# Substitutions at a nanobody–oxidase domain interface

The target was a pyridoxamine 5'-phosphate oxidase N-terminal domain-containing protein from Actinomycetes.

Target sequence: MKTFDEGAARAFLAEPHVGVLAVAADGGPPAATPLWYVAEDDGTVWLVTSPTTRKARLLPGSGAATLVVHTVSPRTRFVSVDLELTDRSPATAQESRAIASRYLSGDALEGYLQFAQDHLGEEERFTFTPTRYRFADLTM

Starting nanobody, numbered sequentially along the chain: QVQLVESGGGLVQPGRSLRLSCAASGYGGLIALTAWYRQAPGKQRELVASILLDDAISYADSVKGRFTISRDNGKNTVYLQMNSLKPEDTAVYYCNVGFGDYWGQGTQVTVSS

Modelled complex:
Amino acid sequence: MKTFDEGAARAFLAEPHVGVLAVAADGGPPAATPLWYVAEDDGTVWLVTSPTTRKARLLPGSGAATLVVHTVSPRTRFVSVDLELTDRSPATAQESRAIASRYLSGDALEGYLQFAQDHLGEEERFTFTPTRYRFADLTM
Amino acid sequence: QVQLVESGGGLVQPGRSLRLSCAASGYGGLIALTAWYRQAPGKQRELVASILLDDAISYADSVKGRFTISRDNGKNTVYLQMNSLKPEDTAVYYCNVGFGDYWGQGTQVTVSS
Repeated sequence: MKTFDEGAARAFLAEPHVGVLAVAADGGPPAATPLWYVAEDDGTVWLVTSPTTRKARLLPGSGAATLVVHTVSPRTRFVSVDLELTDRSPATAQESRAIASRYLSGDALEGYLQFAQDHLGEEERFTFTPTRYRFADLTM
Repeated sequence: QVQLVESGGGLVQPGRSLRLSCAASGYGGLIALTAWYRQAPGKQRELVASILLDDAISYADSVKGRFTISRDNGKNTVYLQMNSLKPEDTAVYYCNVGFGDYWGQGTQVTVSS
């Protein structure tokens, strides 16, 4: 039986699964929302969101987050990665396209990009370095 | 087939509140965007509020502080709570989901004395 190692976990993150980002809150439940993310070959994780979201407001103070990604079909797998916030900058149009194109294509992609340009204001890119991976392939 | 049903419109006096609902069905997957638009007579359709998969929310300047968009637990339903209504808010309100052309038939909101 092949061990699901860190290399396999990083390959799983590179697939365009919807992840859940959890950000600790000072006293109370964390922010935990589904979202789009990018996992780069060097391990860097980044995402784009509005600065008004709860996760965006909590991240500067926390400096850390956990991203969980899982599937149940065709295989039951999950990866949980602890992340250290390393950068926060205005998102470029190229970055917005890069992340959206992982999840959308064709008219849906172009529709999203036009909507974001017209209506979402200045979005921000949050960039993280992974500090710990936890993962399993539980497929029966 | 995607189906969208708007509800909650009506005739109200200025300063009152209404709550609009957009119920979606037949959409296979997570809804990445739900938006409310409105169109007043003789005007172009304009965005009022939107909510993204990650809870990013946007409002038109004319409704900020008065309108609130939210999701319902356990349903593909998005609400628009409209407080402190003004005559200028009179319009047909439409819900739009996804980034394609999935639109409801609209619900009329009329604010007048």

All structures and binding outcomes described here were predicted by computer, not measured.

## CDR2 and the neighboring CDR1 loop

The first variant combined D54H and S58Y in CDR2, and came out far behind the starting design in the prediction. Binder Asp54 had formed a salt bridge and a backbone hydrogen bond with target Lys55, plus a hydrogen bond to target Thr49. Binder Ser58 had hydrogen-bonded to the backbone of target His119. The variant could not be placed reliably, but losing the negative charge beside the lysine was a plausible cause.

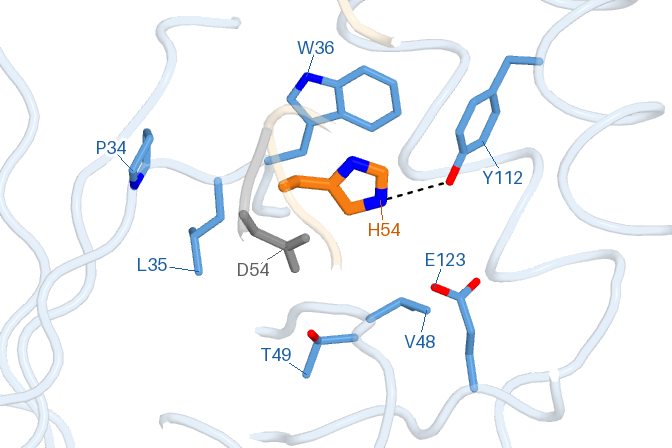
D54H near target Thr49 and Trp36, with the old side chain gray, the new one orange and target residues blue. Only one of the repeated predictions is pictured each time, with dashes for its possible hydrogen bonds; the text counts only contacts that most of the models share.

L30Y in CDR1 with D55N in CDR2 was strongly disfavored by the calculation. Binder Leu30 had rested against target Val18, while binder Asp55 only grazed target Thr33 and Thr53. With no dependable model of the new complex, the added bulk could not be distinguished from the lost charge as a cause.

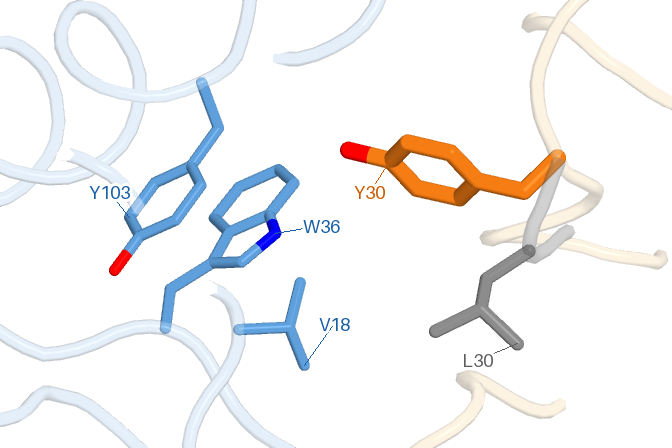
L30Y overlaid on the earlier pose, near target Val18, Trp36 and Tyr103.

Combining L33I, S50G and S58R gave a poorer predicted binder. Binder Leu33 in CDR1 and Ser50 in CDR2 had both lain against target Phe115. The new binding geometry was uncertain, although reshaping one side chain and deleting the other may have loosened the fit around that ring.

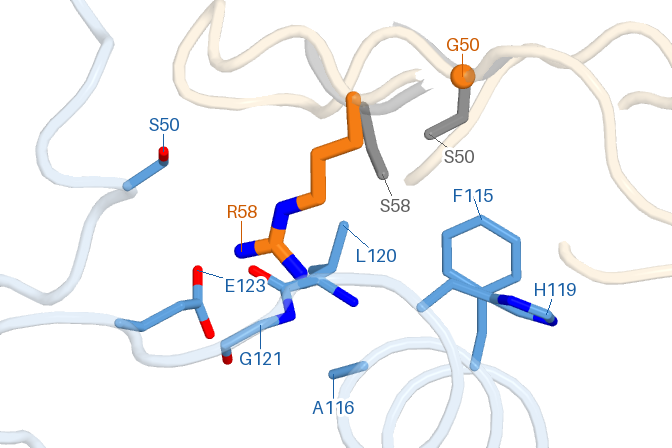
S58R and S50G overlaid on the earlier pose, near target Phe115, His119 and Leu120.

The pair D54R and D55Q was predicted to impair binding severely. It removed two negative charges from CDR2 and put a positive one where the loop had met target Lys55. Repulsion was a reasonable inference, though no reliable structure emerged to show it.

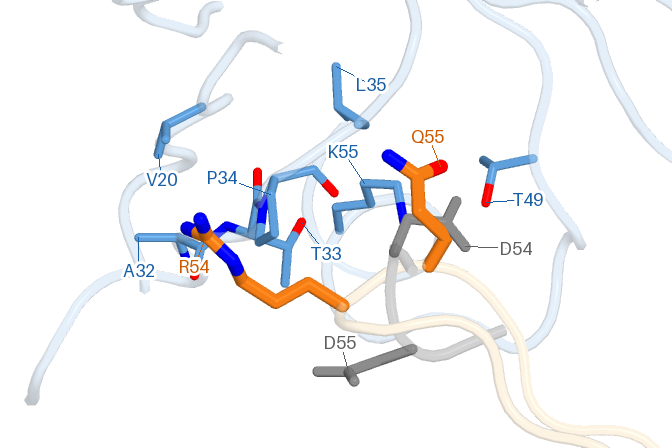
D54R and D55Q overlaid on the earlier pose, near target Thr33, Thr49 and Lys55.

A variant carrying L30F, A56P and S58D fell far behind in the prediction. Binder Ala56 had made only glancing contact with target Ser50 and Thr53. Proline restricts the backbone and might have distorted CDR2, but the variant's placement was too uncertain to tell.

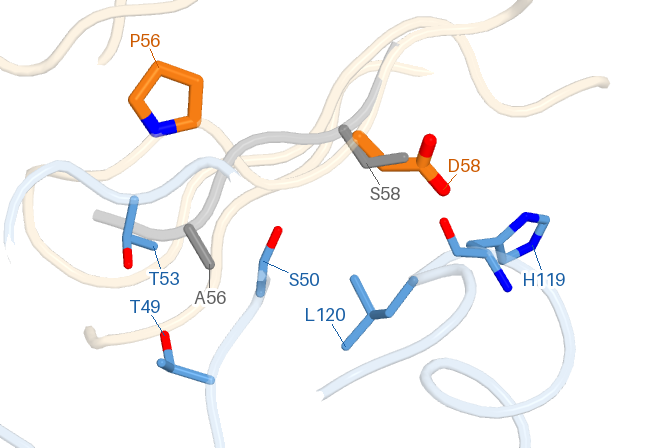
S58D and A56P overlaid on the earlier pose, near target Ser50, Thr53 and His119.

L53D, D54R and S58A together made a much poorer predicted binder. Binder Leu53 had offered a nonpolar surface to target Pro34, which aspartate would match badly, and arginine again reversed the charge facing target Lys55. Either could have contributed, as no trustworthy complex was obtained. The starting sequence remained the working design.

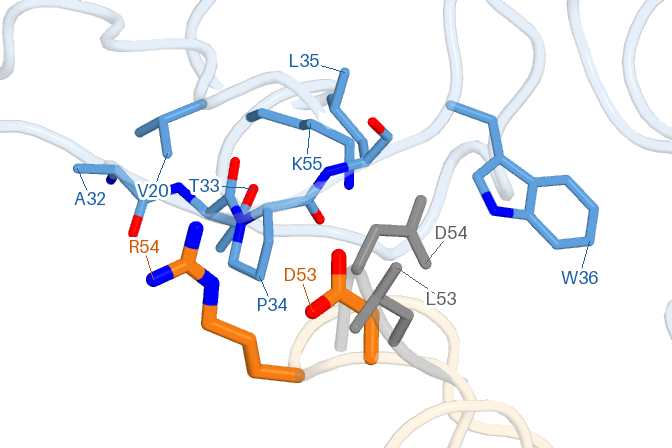
D54R and L53D overlaid on the earlier pose, near target Pro34, Trp36 and Lys55.

## The surface around target Tyr112 and Trp36

S58T in CDR2 with F99L in CDR3 came out ahead in the prediction and became the working design. Binder Phe99 had contacted target Leu104, Gly111 and Tyr112; leucine kept only Tyr112. Binder Thr58 lost the serine's hydrogen bond to the target backbone.

The new contacts appeared in CDR1, where binder Ala32 and Leu33 now met target Tyr112 and binder Leu30 reached target Trp36. A smaller residue at 99 may have let that loop settle closer, though neither substitution was tested alone.

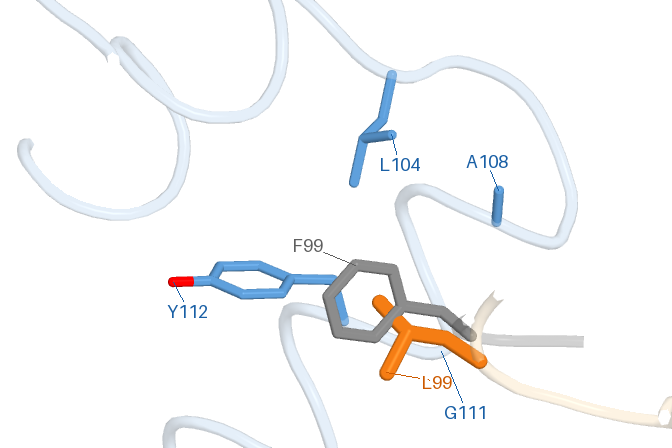
F99L beside target Leu104, Gly111 and Tyr112.

The calculation favored A32I, L53F and G100S, and all three were carried forward. Binder Ile32 retained alanine's partners, target Trp36 and Tyr112. Binder Phe53 lay against target Pro34, Leu35 and Trp36, as leucine by then did. The larger hydrophobic side chains probably covered the same surfaces more fully.

Binder position 100 made no consistent contact before or after. Elsewhere, binder Leu99 gained contact with target Phe115 as binder Ala35 lost it, and binder Leu30 left target Trp36.

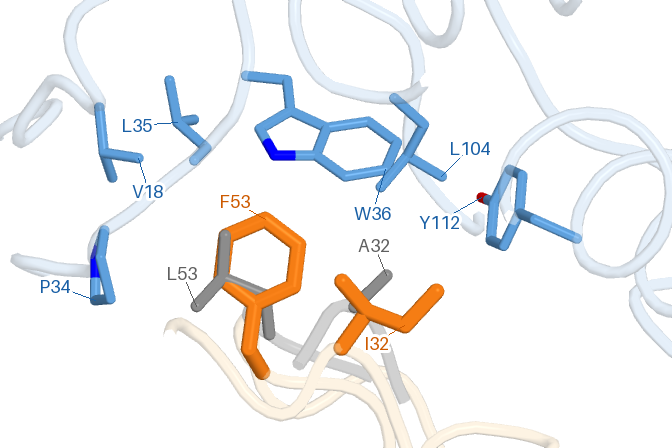
L53F and A32I beside target Pro34, Leu35, Trp36 and Tyr112.

With F53M, D54L and A56Y, the next variant came out far behind the working design in the prediction. Its position on the target was unresolved. Leucine could not preserve the salt bridge to target Lys55, but the ring removed at binder position 53 or added at 56 may also have mattered.

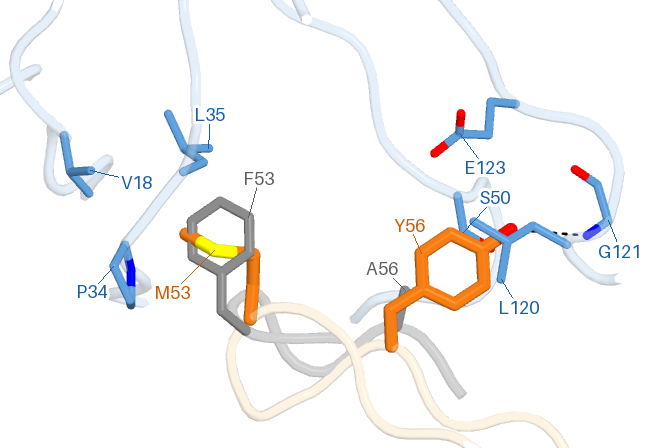
F53M and A56Y with target Pro34, Leu35, Ser50 and Leu120.

I32Y, D55P and I57V were predicted to impair binding greatly. Binder Tyr32 still met target Trp36 and Tyr112 and added Leu104. Binder Pro55 brushed target Thr33 and Lys55, while binder Val57 lost a faint contact with target Thr52. These contacts did not explain so large a decline.

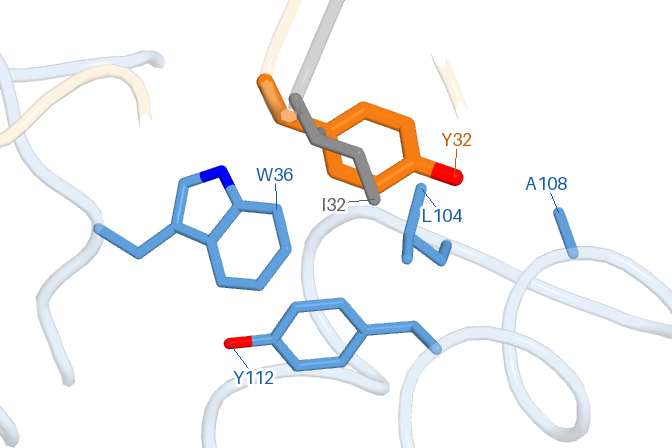
I32Y beside target Trp36, Leu104 and Tyr112.

## CDR2 between target Pro34 and Phe115

The calculation strongly disfavored S50T, D55T and I57F, and offered no reliable arrangement for the complex. Threonine added a methyl group where binder Ser50 had fitted against target Phe115, possibly crowding it. The other substitutions removed a charge and added bulk at lightly contacting positions.

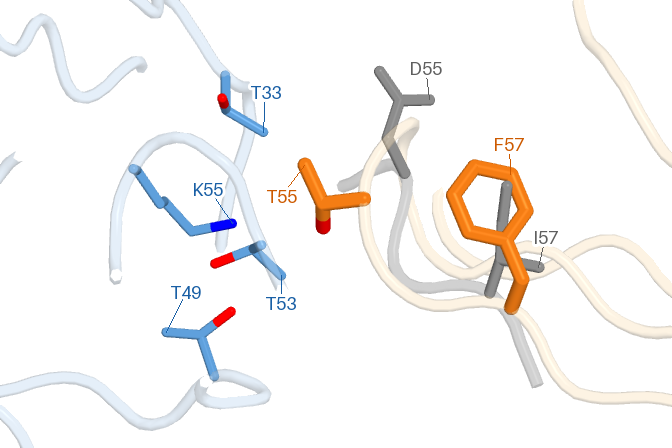
D55T and I57F near target Thr33, Thr53 and Lys55.

I32M, S50T and F53V produced a far poorer predicted binder. Binder Met32 kept target Trp36 but lost Tyr112, and binder Val53 kept target Pro34 but lost Leu35 and Trp36. Binder Thr50 still touched target Phe115, and binder Thr58 gained packing against target Leu120. Reduced hydrophobic coverage was a likely explanation, although a cost from S50T could not be excluded.

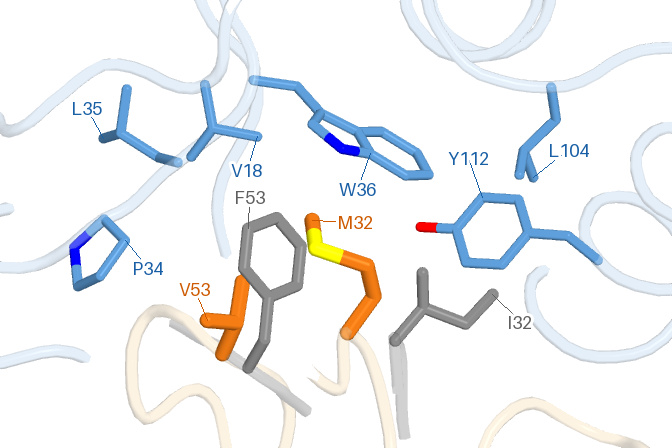
F53V and I32M with target Pro34, Leu35, Trp36 and Tyr112.

## CDR3 and the other loops along the target helix

The combination F53M, D55V and L99Y finished well behind in the prediction, with no credible bound structure. It removed the ring lying against target Pro34, Leu35 and Trp36, along with a CDR2 charge. It also placed a bulky aromatic where binder Leu99 had met target Tyr112 and Phe115, perhaps crowding the helix.

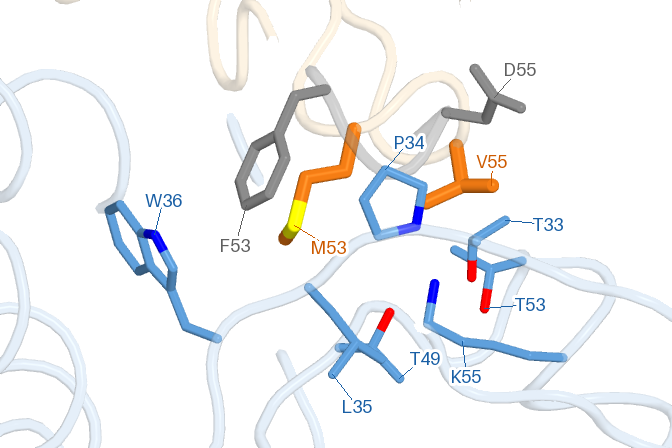
F53M and D55V near target Thr33, Pro34, Trp36 and Lys55.

A56S, G98N and L99V were predicted to improve binding, and entered the working design. Where alanine had scarcely reached the target, binder Ser56 hydrogen-bonded to target Thr49 and the backbone of target Ser50. Binder Val99 kept target Phe115 and exchanged Tyr112 for Gly111, while binder Asn98, like the glycine before it, had no lasting contact. Both the added hydroxyl and the compact valine could have helped.

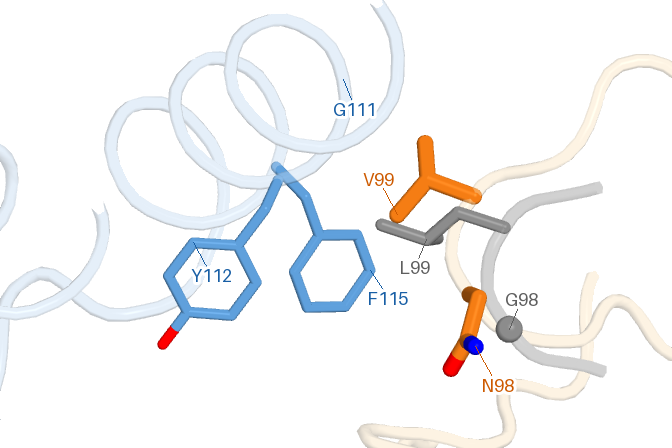
L99V and G98N with target Gly111, Tyr112 and Phe115.

L33W, F53Y and V99L were heavily disfavored by the calculation. Binder Leu33 had nestled against target Tyr112 and Phe115, where tryptophan may have been too large. Binder Tyr53 brought a hydroxyl to a largely nonpolar patch, and Leu99 restored a longer side chain. Without a dependable pose, these explanations remained conjecture.

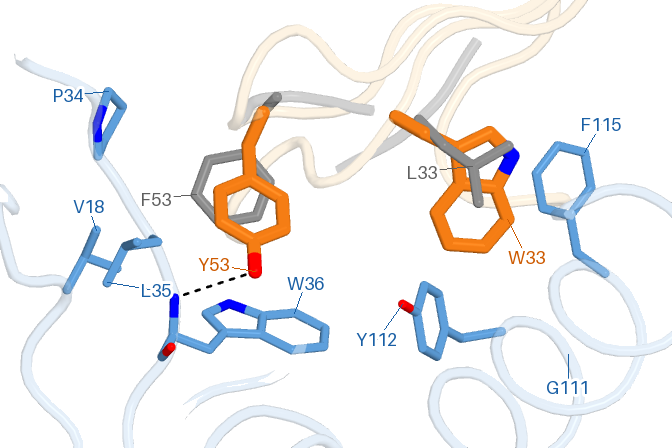
F53Y and L33W near target Pro34, Trp36, Tyr112 and Phe115.

## The whole interface

The best design carried A32I, L53F, A56S, S58T, G98N, F99V and G100S. It was a far better predicted binder than the starting nanobody, and its interface was modelled with confidence.

Final sequence: QVQLVESGGGLVQPGRSLRLSCAASGYGGLIILTAWYRQAPGKQRELVASILFDDSITYADSVKGRFTISRDNGKNTVYLQMNSLKPEDTAVYYCNVNVSDYWGQGTQVTVSS

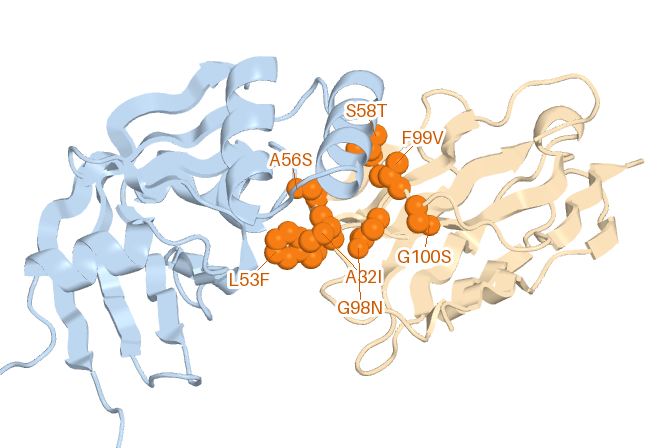
The final complex, with the target pale blue, the binder pale orange and side chains that differ from the start as orange spheres.

The predictions favored a polar anchor beside closely fitted hydrophobic residues. The anchor was binder Asp54, paired with target Lys55 and Thr49 and supported by a small hydrogen-bonding serine at binder position 56. Binder Phe53 covered target Pro34 through Trp36, and binder Ile32 spanned target Trp36 and Tyr112. Around target Phe115, the favored binder side chains were small or aliphatic: Leu33, Ala35, framework Leu47, Ser50 and Val99.

The calculation disfavored variants that replaced binder Asp54 or the lightly contacting Asp55, altered Ser50, exchanged Phe53 for a smaller or more polar residue, or introduced aromatics at 30, 32, 33 or 99. Because substitutions always came in groups, these were predicted preferences for combinations, and each residue's share remained an inference.